Mutating a minibinder against a Bacillales carrier domain-containing protein

The target was a carrier domain-containing protein from Bacillales, possibly a single domain of it.

Target sequence: MSKQTPEAIQEWIIDQICELTDLEASEIHPEEPFASYGLDSMSTVTLVGDLEEWLGLRLAATLLWDYPTIDALSVYLAELSAD

Starting binder sequence: SPRGTLEYIKNFLIDAKTVLRKMIKTVNEENVKDYRRKFDLAKVFVKEFREAAKKVKAEIEELKELAEEVLKLLDEVEKLLEELEKKIDEVENN

Co-folded model of the target and the binder:
């Protein structure tokens, strides 16, 4: 399991969203819902799969619904990876 | 909430149908490795979403059956209240 801070996870997720969309990092506001970034279903599975691989975790298919902002998700993942 | 969860899953699946149709038409030697990974991941999501939807469906059916029982009991109690009102009125008016 890779232990990461919420800040490191947040930066990683922002980078991934930029890879998965045409957005620039300056257009990504961690307090906004993931729904606002236009991720399609296959981008969503890719993001969750990449998080699982990076953090060595098993993550629910409803992850982005359960934790709908980068802020909330990053805090959750940091806590989960510390266990 | 069960409603929010099902709406999220529904919207995901509507989009997934569109994207999958495009992937079926565009798979080639340059993208097949990427598409294979997306396929593997999507299969897991579909399985988990099916389980979640089935669980919510079963819970809703249980609540529906309980609500129907409550509504029947309400009808019976209202009838008894009407009967009681008539008896009270008879005593008060005599």
């Amino acid at each position: 399991m890779s232990k990461q801070t919420p800040e490191a996870i947040q930066e990683w997720i922002i980078d991934q969203i930029c890879e998965l969309t045409d957005l620039e990092a300056s257009e990504i506001h961690p307090e906004e819902p993931f729904a606002s970034y236009g991720l399609d279903s296959m981008s969503t599975v890719t993001l969750v799969g990449d998080l699982e691989e990076w953090l060595g975790l098993r993550l629910a298919a409803t992850l982005l619904w359960d934790y709908p902002t980068i802020d909330a998700l990053s805090v959750y993942l940091a806590e989960l990876s510390a266990d | 909430s069960p409603r929010g969860t099902l709406e999220y899953i529904k919207n995901f699946l509507i989009d997934a149908k569109t994207v999958l149709r495009k992937m079926i038409k565009t798979v080639n030697e340059e993208n097949v490795k990427d598409y294979r990974r997306k396929f593997d991941l999507a299969k897991v999501f579909v399985k988990e979403f099916r389980e979640a939807a089935k669980k919510v469906k079963a819970e809703i059916e249980e609540l529906k059956e309980l609500a129907e029982e409550v509504l029947k009991l309400l009808d019976e109690v209202e009838k008894l209240l009407e009967e009681l009102e008539k008896k009270i009125d008879e005593v008060e008016n005599n």

All structures were modeled, and the effects on binding are estimates that have not been tested by experiment.

The first design combined T5K, A42V, F45Y and F49L. In the binder's first helix, T5 had hydrogen-bonded to target W65. In its second, A42 had touched target M42, F45 target V45, V48 and A61, and F49 target A61 and T62. The set was predicted to impair binding severely. No reliable complex emerged, and no single mutation could be blamed.

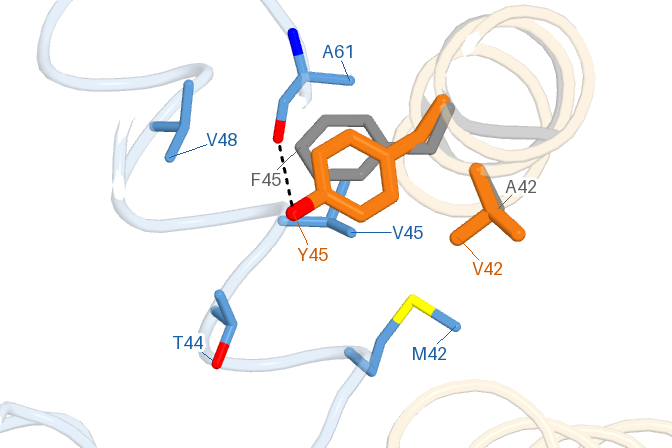
Binder mutations F45Y and A42V near target M42, V45, V48 and A61, with old side chains gray, new ones orange and target residues blue. These views use one predicted model apiece and draw its polar contacts as dashes; the text goes by what most predictions agree on, which may be fewer bonds.

F12I, R37M and L41R were applied to the starting binder. F12 had rested on target S41, T44 and V45, R37 had formed salt bridges with target D50 and E53, and L41 had lain against target V45 and G49. The prediction was a strongly destabilized complex, with no dependable placement of the binder. Losing the salt bridges and putting a charge on a nonpolar patch may both have contributed.

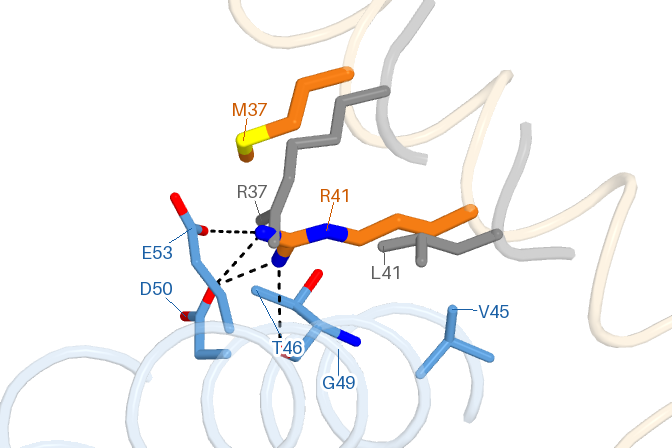
L41R and R37M beside target V45, G49, D50 and E53.

Another design paired F12I with M23L and L41F, altering binder residues that had touched the target helix at S41, T44, V45, M42 and G49. Predicted binding was greatly impaired, and the binding mode was uncertain. All three replacements were hydrophobic, suggesting that shape mattered as well.

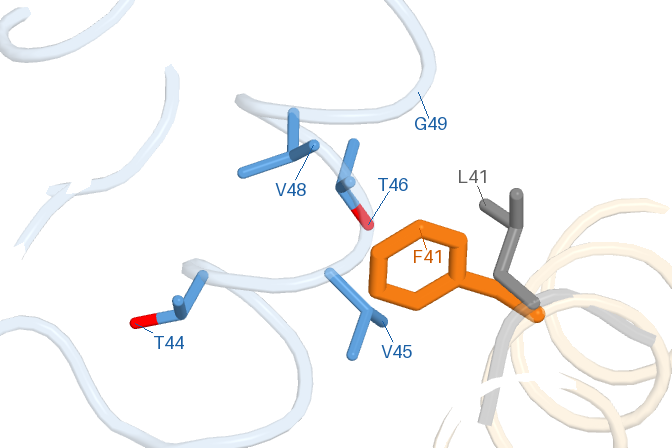
L41F, overlaid on the earlier design's pose, near target V45 and G49.

D15T, K38R and F49R followed. Binder D15 had hydrogen-bonded to the side chain and backbone of target S41 while sitting close to the like-charged D40. Binder K38 had touched target M42, and F49 the target's A61–T62 loop. These mutations were predicted to destabilize the complex greatly and left its arrangement unresolved. Any relief of charge repulsion was perhaps outweighed by disturbed hydrogen bonds or packing.

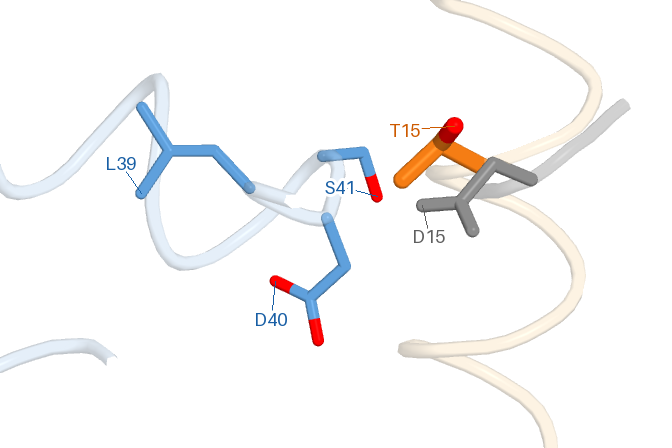
D15T, overlaid on the earlier design's pose, beside target L39, D40 and S41.

T18S in the first helix was combined with E65D in the third and the loop mutations E61P and N94S. None of these binder residues had steadily touched the target. Together they were predicted to improve binding greatly, giving the best design so far. The new residues made no steady contacts either, so contacts did not explain the gain, though a loop proline might have stiffened the binder.

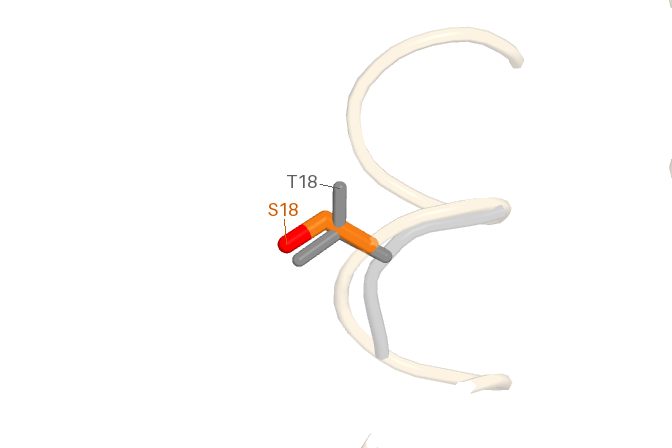
T18S, with no target residue close enough to be drawn.

On that background, E48V was tested alone. Binder E48, in the second helix, had leaned on target A61 and hydrogen-bonded to its backbone. The mutation was predicted to impair binding sharply. Valine still touched A61 but lost the hydrogen bond, while one appeared between the binder's A16 backbone and target S41. The target loop probably needed a polar partner here.

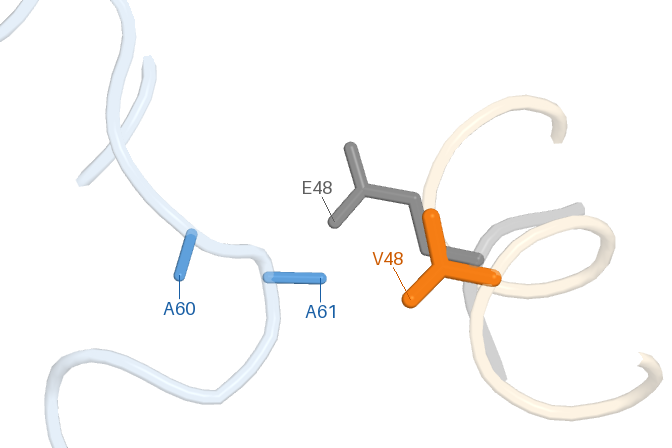
E48V next to target A60 and A61.

F12A, F45N and E48S shortened binder side chains that had reached target S41, T44, V45, V48 and A61. The complex was predicted to be far less stable and could not be modeled with confidence. Removing two aromatic rings presumably left much of the target helix uncovered.

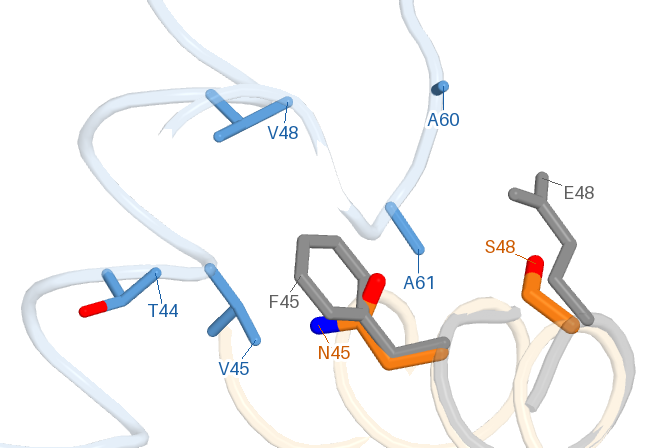
E48S and F45N, overlaid on the earlier design's pose, near target V45, V48 and A61.

F49L alone replaced the binder ring that had rested against target A61 and T62. This was predicted to destabilize the complex severely, and the binder found no reliable position. Leucine is also hydrophobic, so the size or flat face of phenylalanine seemed to matter.

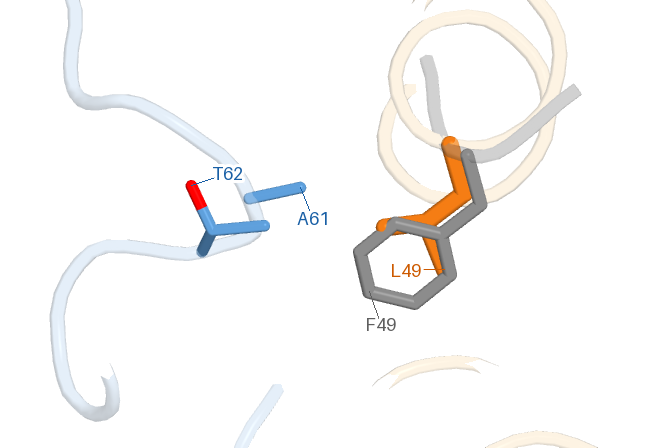
F49L beside target A61 and T62.

F12R, D15E, L41F and E48K came together. Binder F12 and L41 had covered the target helix around V45, while D15 and E48 had hydrogen-bonded to target S41 and A61. A large impairment of binding was predicted, with no trustworthy pose. Among the possible causes, lysine could not accept a hydrogen bond as glutamate could.

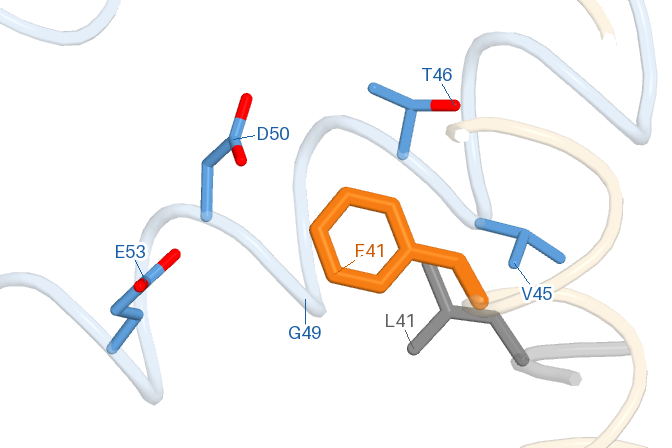
L41F near target V45, T46 and G49.

R3K, V19S and F45Y were then tried. Binder R3 had no steady partner, V19 had touched target D40 and M42, and F45 had covered target V45, V48 and A61. The set was predicted to destabilize the complex strongly, and its geometry remained uncertain. Both V19S and F45Y brought hydroxyls into largely nonpolar contacts, which may have been costly.

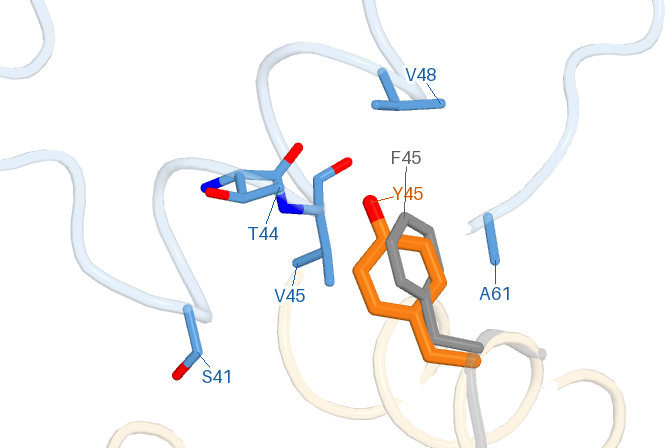
F45Y, overlaid on the earlier design's pose, near target V45, V48 and A61.

N11P in the first helix, E29P in a loop and K47E in the second helix changed binder residues without steady target contacts. They were predicted to stabilize the complex and were carried forward in the best design so far. The new residues also stayed clear of the target, while binder T5 lost its hydrogen bond to target W65 and binder F12 its contact with target V45. The contacts offered no explanation, and proline within a helix is usually disruptive.

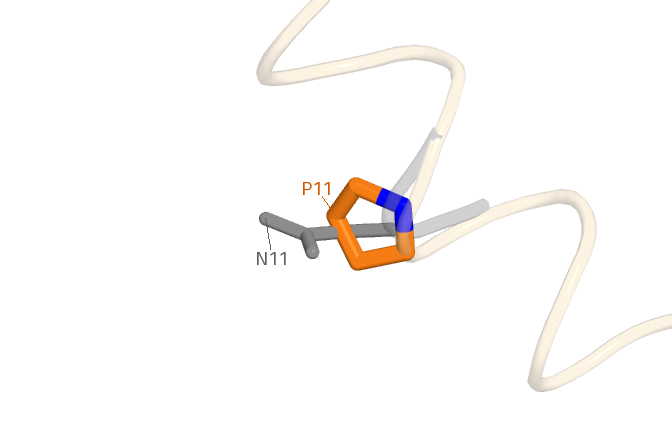
N11P, with no target residue near enough to be shown.

A52I enlarged a residue in the binder's second helix that had made no steady contact with the target. Predicted binding improved, and this became the best design so far. The isoleucine only grazed target T62. It may have extended the nonpolar surface next to binder F49 or firmed up the binder's own packing.

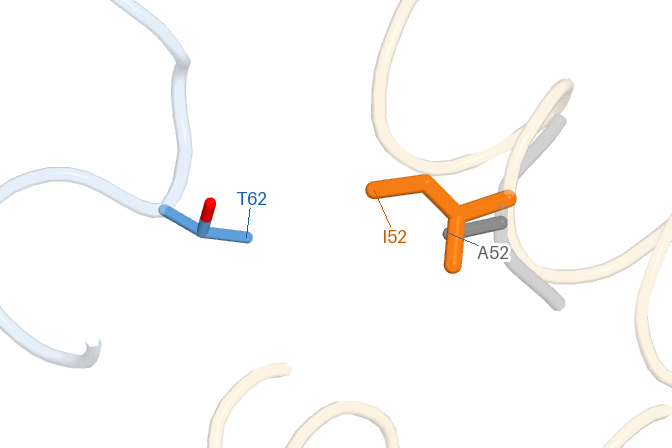
A52I near target T62.

Y8F, D15N, A16S and L41Q were added to that design. Binder Y8 had touched target W65, D15 and the A16 backbone had hydrogen-bonded to target S41, and L41 had met target V45 and G49. The combination was predicted to impair binding greatly and gave no convincing complex. Glutamine on a nonpolar patch was one plausible cause among several.

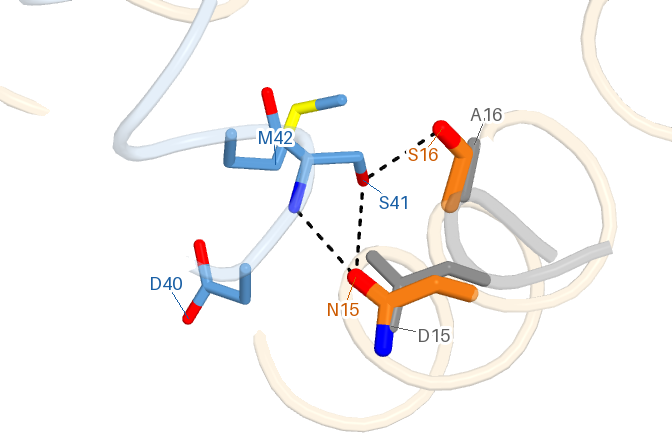
D15N and A16S beside target D40, S41 and M42.

In the design with G4F, D15Y, F45T and F49V, binder G4 had just brushed target W65, D15 had engaged target D40 and S41, and the phenylalanines had spanned target V45, V48, A61 and T62. Severe destabilization was predicted, without a settled pose. Small branched side chains probably could not fill the space left by the rings.

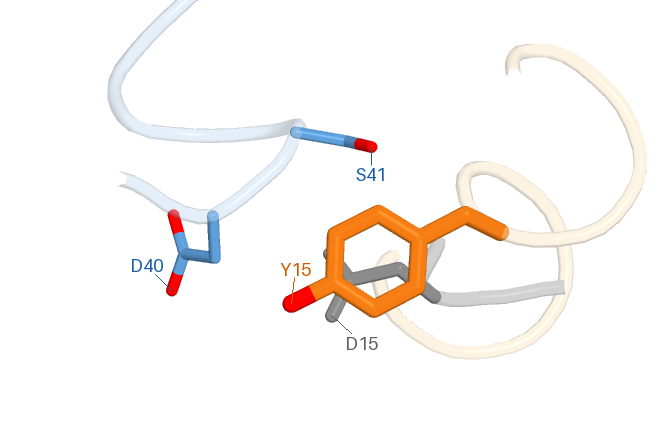
D15Y next to target D40 and S41.

Y8R, A16E and F45Y altered binder residues that had contacted target W65, S41 and the V45–V48–A61 patch, respectively. They were predicted to impair binding heavily. R8 added a hydrogen bond to the backbone of target W65, E16 added one to target S41, and binder I9, F12 and F49 reached W65. However, Y45 kept only target V45, binder D15 left target D40, and binder M23 left target M42. The lost packing apparently outweighed the new bonds.

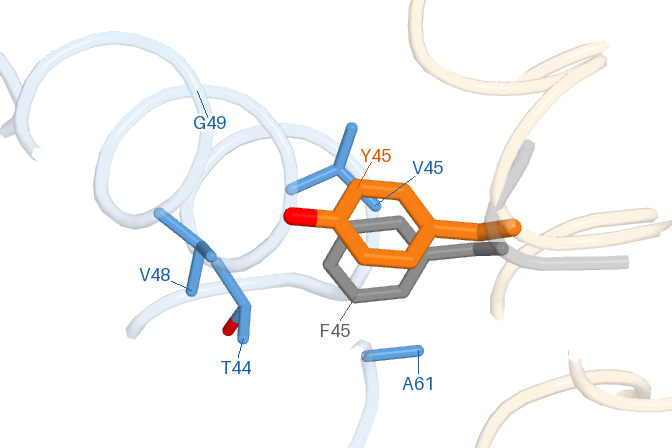
F45Y near target T44, V45, V48 and A61.

L20K, F45W and E48I were tested together. Binder L20 had lightly touched target M42, F45 had covered the patch around target V48, and E48 had bonded to the backbone of target A61. The complex was predicted to be much less stable, with no reliable structure. Isoleucine could not supply the side-chain hydrogen bond, and tryptophan may have been too bulky.

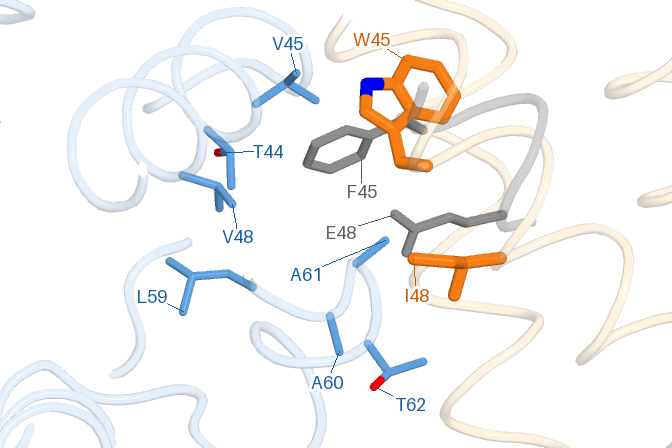
F45W and E48I near target V45, V48, A61 and T62.

Y8S alone removed the ring in the binder's first helix that had lain against target W65. Predicted binding was essentially unchanged, and the mutation was not kept. Serine still touched W65, and binder I9, F12 and F49 now did too, perhaps making up for the missing ring.

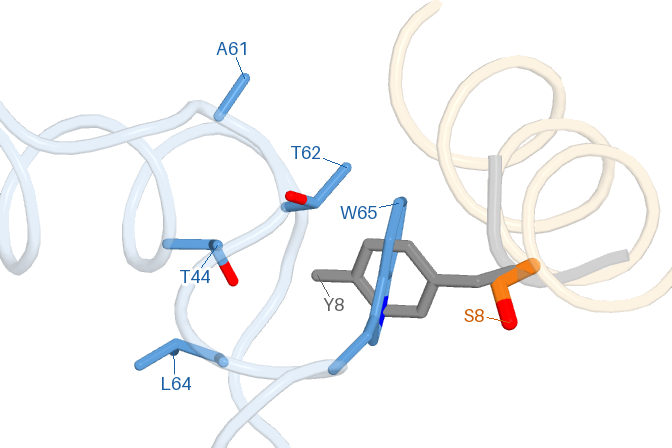
Y8S near target L64 and W65.

A16T, K38Y and E48D changed binder residues that had contacted target S41, M42 and A61, respectively. They were predicted to destabilize the complex. T16 added a hydrogen bond to target S41, Y38 and binder F12 reached target V45, and D48 kept the A61 bond while forming a salt bridge with target R58. Meanwhile, binder D15 and V19 lost their packing against target D40, and binder A42 against target M42. The new contacts may have come at the cost of the fit there.

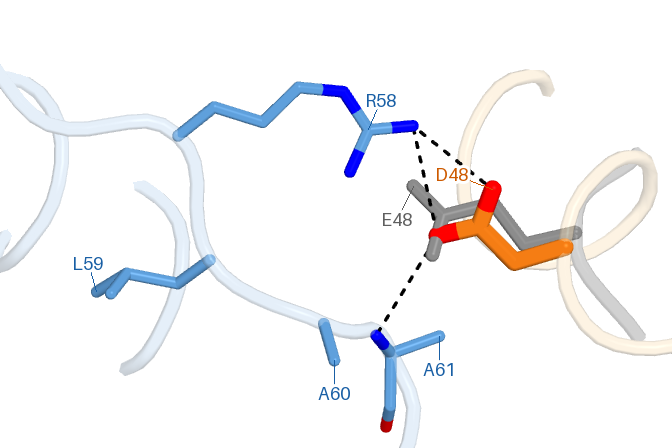
E48D beside target R58, L59, A60 and A61.

F12V alone shrank the binder side chain that had rested on target S41 and T44. It was predicted to impair binding substantially. Valine scarcely reached S41, and binder K38 lost contact with target M42. The ring probably both filled this space and helped seat the binder.

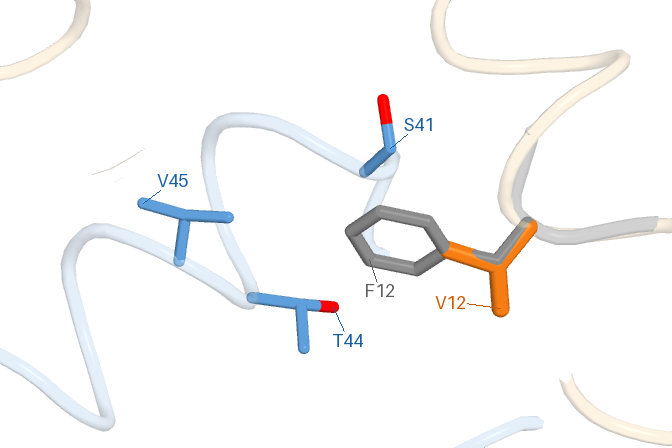
F12V near target S41, T44 and V45.

The best design overall carried N11P, T18S, E29P, K47E, A52I, E61P, E65D and N94S. It was predicted to bind far better than the starting binder, with a confidently modeled interface.

Final binder sequence: SPRGTLEYIKPFLIDAKSVLRKMIKTVNPENVKDYRRKFDLAKVFVEEFREIAKKVKAEIPELKDLAEEVLKLLDEVEKLLEELEKKIDEVENS

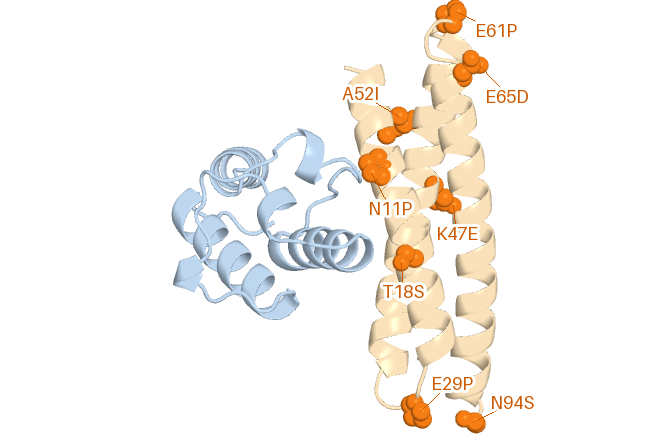
The whole final complex, with the target pale blue, the binder pale orange and side chains that differ from the start as orange spheres.

The predictions favored keeping the original interface, since every retained mutation lay outside it or at its edge. The clearest preferences were for binder phenylalanines at position 12, over target S41 and T44, and position 49, over target A61 and T62, and for a hydrogen-bonding side chain such as E48 facing the A61 backbone. Binder position 8, near target W65, tolerated a small residue.

Evidence for the other positions came only from combined mutations. It favored binder F45 and L41 on the nonpolar surface around target V45, V48 and G49, binder V19, M23, K38 and A42 around target M42, binder D15 bonded to target S41, and binder R37 paired with target D50 and E53. The predictions argued against shrinking the interface phenylalanines, putting polar groups on the nonpolar patch, or gaining hydrogen bonds and salt bridges at the expense of existing packing.